# Side-chain swaps in a minibinder against Immunity protein 26

The starting design was an 85-residue minibinder that rested a helix and part of a beta sheet against its target, Immunity protein 26 from Actinomycetes. All structures and outcomes described here were computed, and none was measured in an experiment.

Target sequence: MKYRQGDVFSIPVADGMPAAGRVVLKMRGGNILVAVYPERSETVDSVDLERLSVSRPVFTVETMDLFIKNGNWPVLGKWAPAVESPIPVYKTQFEPGGPFYEQHIDGTIGGQLTDEEAVHLKRQKSFSPALVEKALRALQGLEPWLPVFDEMRSGEAV

Starting binder sequence: LFLSDFLLFVLSLVFSTYYPIAKASPDAKVEIDETDKTLVITISIPYEKNGEEWDLLTSFTFNLESGNPGDFYIERGKWRKKDEN

The binder's fourth strand ran alongside a target loop, with F72, I74 and R76 making backbone hydrogen bonds to target S128, S126 and Q124. Binder Y47, W54 and W79 gathered around P96 in another target loop, while the first helix reached target residues including N31, M64 and L66.

Each candidate carried one swap and was compared with the template, meaning the best design up to that point.

## The helix face

The first candidate, F9->W, left predicted binding about the same. In the binder's helix, F9 had rested against target N31, T63 and M64. Tryptophan kept those partners and also reached target S126, but the larger ring brought no evident benefit, and the starting design remained the template.

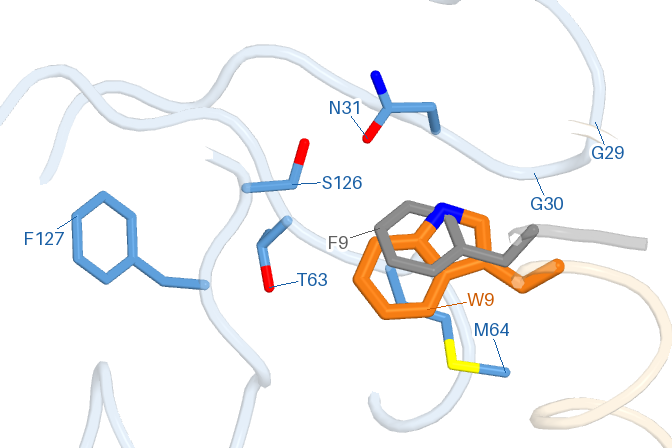
F9->W, with the old side chain in gray, the new one in orange, and target residues including N31, T63, M64 and S126 in blue. Each close-up shows one of several predicted models, with close polar atoms joined by dashes; the discussion ignores those that don't recur across predictions.

F2->V, near the start of the same helix, also ranked level with the template. The phenylalanine had touched target L66, whereas the shorter valine found no steady partner, and binder R76 stopped packing against target Q124. Neither contact appeared to matter much. The swap was not kept.

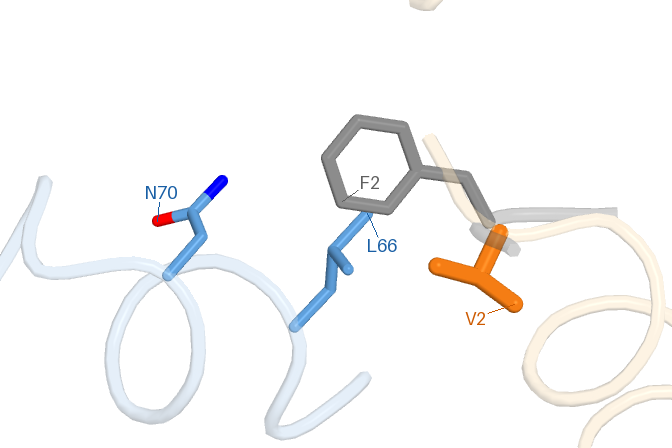
F2->V beside target L66 and N70.

## The strands facing the target loops

Y47->W, in the second strand, gave neither a predicted gain nor a loss. Tyrosine had lain against target P96, and tryptophan covered E95 as well. Elsewhere, binder F72 gained target M64, while binder F9 lost target N31 and T63 and binder R76 lost its packing with target Q124. The template stayed as it was.

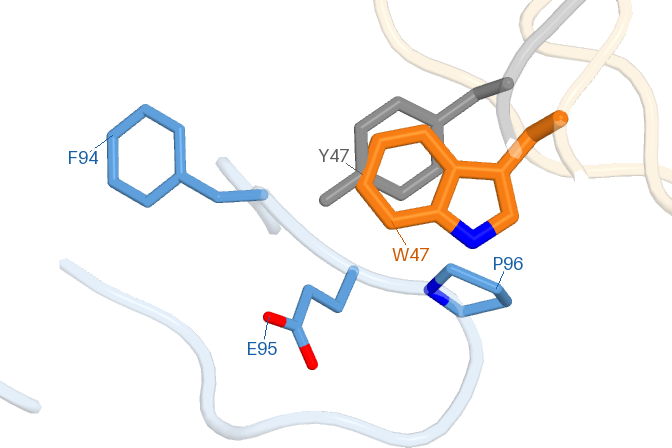
Y47->W with target F94, E95 and P96.

With E75->Q in the fourth strand, predicted binding was essentially unchanged. Glutamate had formed a salt bridge with target K125, and neutral glutamine kept only the packing against that lysine. Salt bridges near a protein surface often contribute little because water competes for both charges, which may have applied here. E75 was retained.

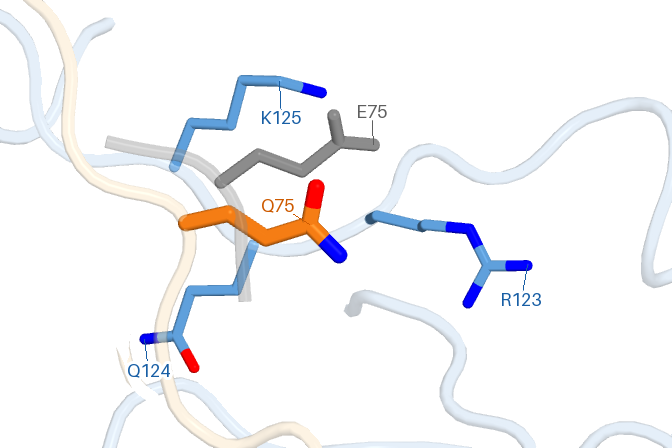
E75->Q alongside target R123, Q124 and K125.

The candidate with F72->S, on the same strand, ranked about the same and was set aside. Serine lost the ring's packing against target S128 but preserved the backbone hydrogen bonds to it. New contacts appeared from binder F6 to target M64, binder Y47 to target E95, and binder N68 to target F67. Either the backbone mattered more than the ring in this template, or these additions made up the difference.

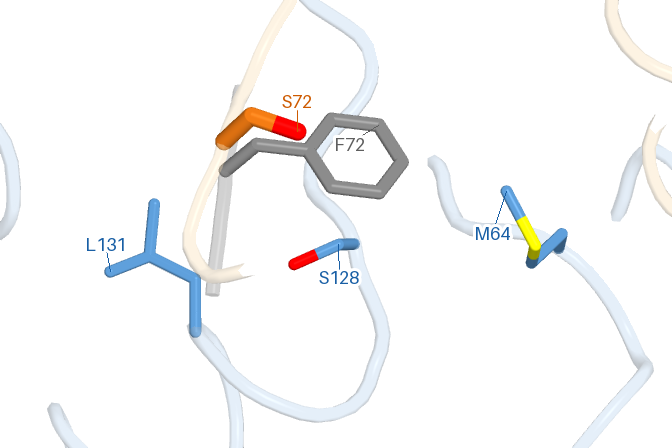
F72->S with target M64, S128 and L131.

## The far end of the helix and the binder's loops

S25->N was a better predicted binder and became the template. Neither serine nor asparagine at this loop position made steady contact with the target. The differences lay in the helix, where binder T17 now touched target F94 and hydrogen-bonded to target Q103, and binder Y18 hydrogen-bonded to target T92. The swap may have altered how the helix was seated, an indirect effect that could only be inferred.

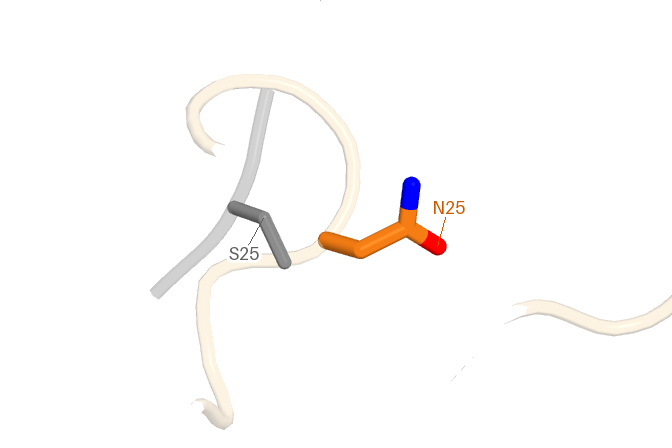
S25->N, with no target residue close enough to be drawn.

On the template carrying N25, I21->L made no appreciable difference to predicted binding. Isoleucine in the helix had leaned on target F94, and leucine had no lasting contact. Binder F2, L8 and F9 also let go of target L66, G29 and N31, respectively, while binder D71 formed a salt bridge with target K134. These helix contacts seemed dispensable, and the swap was not carried forward.

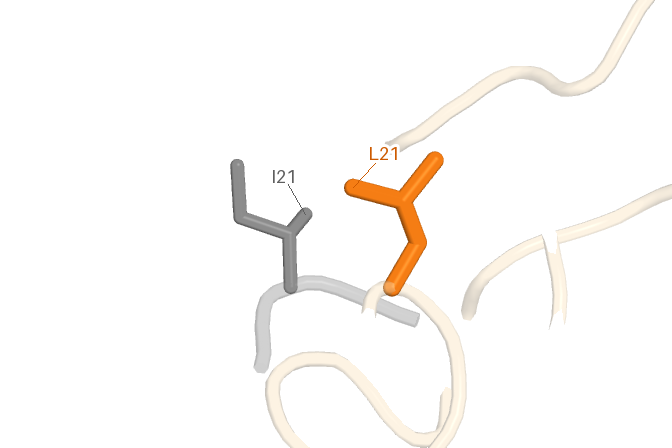
I21->L, with the old binder laid onto the new pose and no target residue near enough to show.

D71->I produced a large predicted gain. In the loop just before the fourth strand, aspartate had only grazed target S128, A130, L131 and K134. Isoleucine settled against the helical residues A130, L131 and K134, and neighboring binder F72 gained contact with target M64. The contacts of binder F2, L8 and F9 with target L66, G29 and N31 were lost.

Alanine, leucine and the hydrocarbon stem of lysine together offer a largely nonpolar surface. Isoleucine could probably cover it without the cost of stripping water from a charged group. The preceding candidate fitted this reading, since a salt bridge from D71 had come with no net gain. I71 joined N25 in the template.

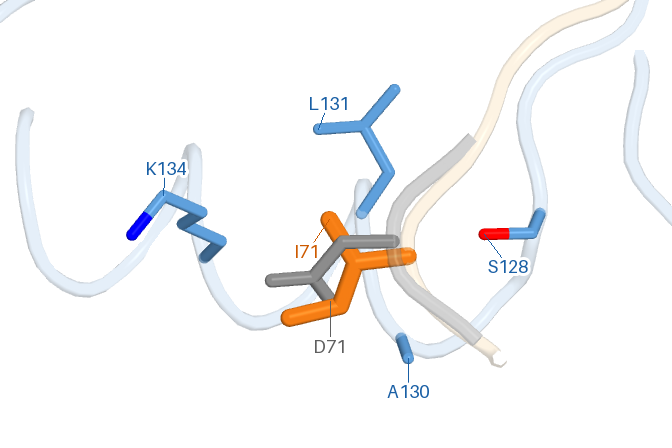
D71->I with target S128, A130, L131 and K134.

## The sheet and its rim

I74->Y ranked far worse and was discarded. Isoleucine had sat in the fourth strand with its backbone hydrogen-bonded to that of target S126. With tyrosine, the binder could not be placed reliably on the target, so there were no new contacts to interpret. A plausible inference was that the bulky ring did not fit where the two backbones came together.

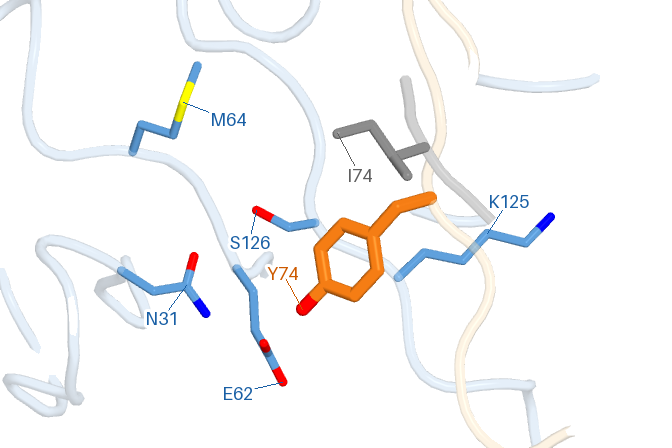
I74->Y among target N31, E62, M64, K125 and S126.

Predicted binding was much weaker with N63->K, in the third strand. Asparagine had brushed target K134 and L146, and lysine brushed only L146, while binder F6 and F9 gained contacts with target L66 and M64. These small changes did not explain so large a loss. Repulsion between the new positive charge and target K134 was one possibility, and the template kept N63.

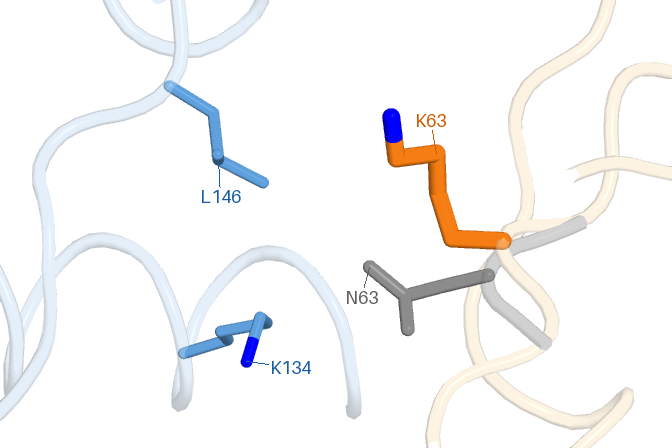
N63->K near target K134 and L146.

## Positions in and around the contact surface

V10->A, in the helix, was predicted to strengthen binding. Neither residue had a steady partner on the target, and no contact changed elsewhere, so the interface offered no explanation. Alanine generally suits a helix better than valine does, and it may have helped the binder's own fold. The template now carried A10, N25 and I71.

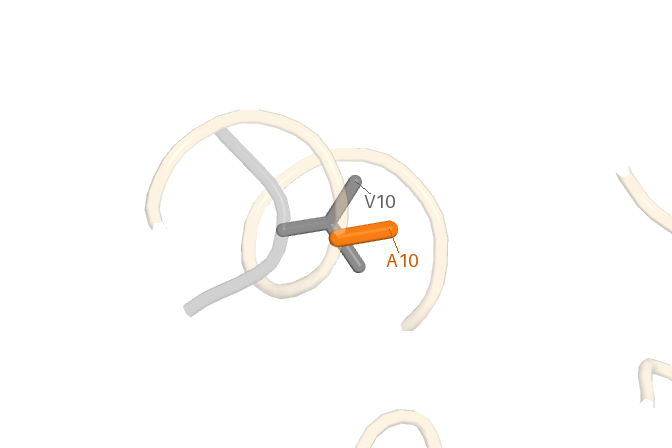
V10->A, with no target residue within drawing range.

S59->T ranked alongside this template and was not adopted. The swap added a methyl group in the third strand, at a position that made no consistent target contact before or after.

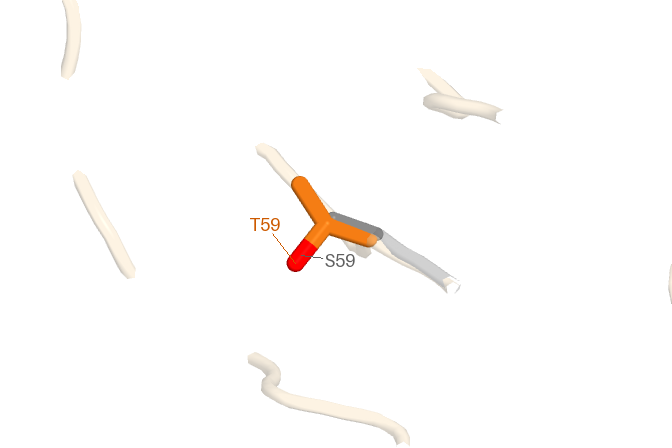
S59->T, with no target residue close enough to appear.

F72->I gave a far poorer predicted binder and was dropped. In this template, phenylalanine had packed against target M64 and S128 while its backbone hydrogen-bonded to S128. The isoleucine candidate had no dependable bound arrangement.

Loss of the ring alone was an incomplete explanation, because serine had been tolerated here earlier. Isoleucine branches close to the backbone and may have crowded the pairing with the target. Alternatively, the ring may have become more important once I71 was present and F72 reached target M64. The two swaps were made on different templates, so these readings could not be separated.

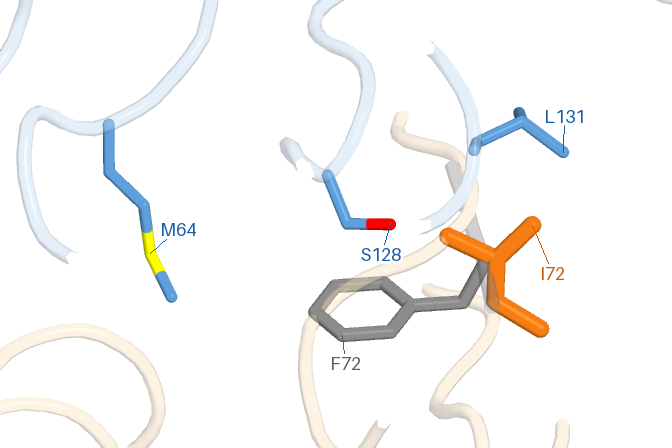
F72->I beside target M64, S128 and L131.

K37->D had no clear effect on predicted binding. It reversed a charge in a binder loop, but neither lysine nor aspartate engaged the target steadily, and K37 stayed.

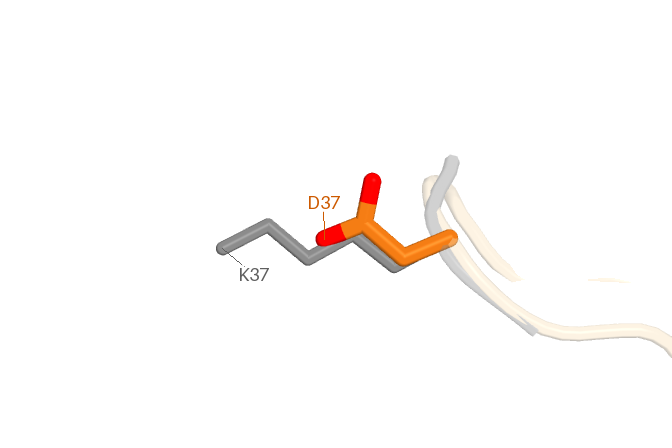
K37->D, with no target residue near enough to be drawn.

The nearby loop swap T35->S likewise ranked about the same. Serine kept the hydroxyl and shed a methyl group, and neither residue held a contact with the target. The template was unchanged.

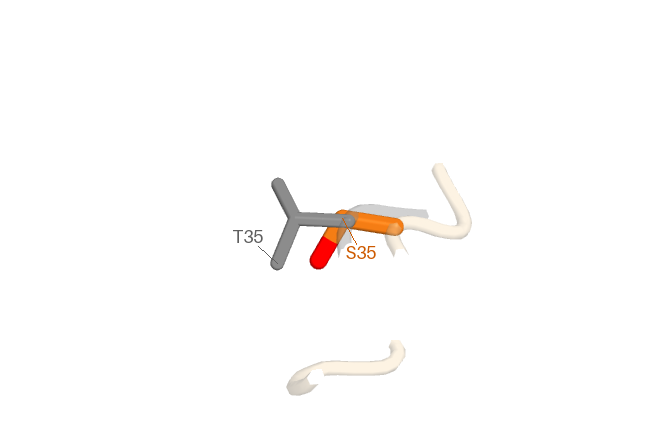
T35->S, with no target residue close enough to show.

I74->L brought a large predicted loss and was not kept. In this template, isoleucine had packed against target M64 as well as pairing with the backbone of target S126. Leucine preserved the hydrogen bond but lost M64, which binder F9 now touched.

Leucine and isoleucine have the same atoms, so the result pointed to shape. Isoleucine branches at the beta carbon, which favors a strand conformation and may have positioned it well against target M64. Tyrosine and leucine both lack that branch, and both ranked far worse.

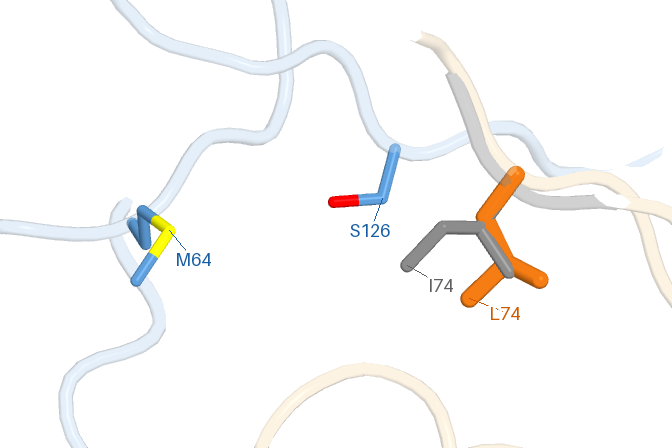
I74->L with target M64 and S126.

## The whole interface

The best design combined V10->A, S25->N and D71->I. Its predicted binding was far stronger than that of the starting design, and its interface was modelled with confidence.

Final binder sequence: LFLSDFLLFALSLVFSTYYPIAKANPDAKVEIDETDKTLVITISIPYEKNGEEWDLLTSFTFNLESGNPGIFYIERGKWRKKDEN

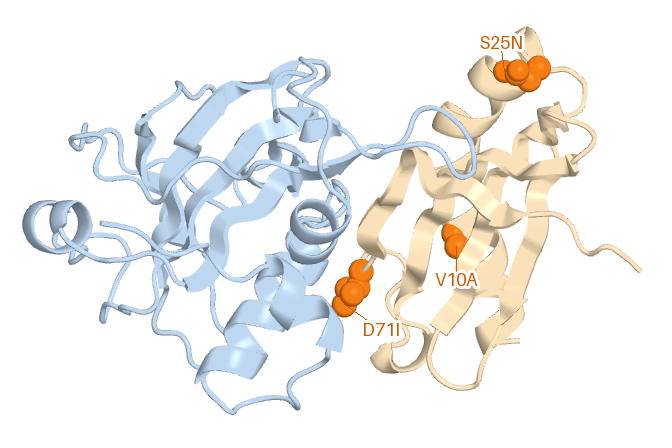
The whole final complex, with the target in pale blue, the binder in pale orange, and the side chains that differ from the start as orange spheres.

The predictions favored a binder that laid its fourth strand along the target loop from R123 to S128. The backbones of binder G70 and F72 hydrogen-bonded to target S128, that of I74 to target S126, and that of G77 to target R123. Around this pairing, they favored nonpolar isoleucine at binder position 71 against target A130, L131 and K134, with phenylalanine at 72 and isoleucine at 74 against target M64.

Aromatic side chains supplied much of the remaining interface. Binder Y73 lay against target K125, F127, L131 and V148, and binder Y47, W54 and W79 surrounded target P96. Of these, only position 47 was varied, and it accepted tryptophan. Binder K49 and E75 formed salt bridges with target E95 and K125, although the charge at 75 appeared optional in the starting design. Away from direct contact, the predictions preferred alanine at binder position 10 and asparagine at 25, while the helix's original contacts proved expendable.

The changes to avoid, according to the predictions, were a return to aspartate at binder position 71, lysine at 63, isoleucine at 72, and either tyrosine or leucine at 74.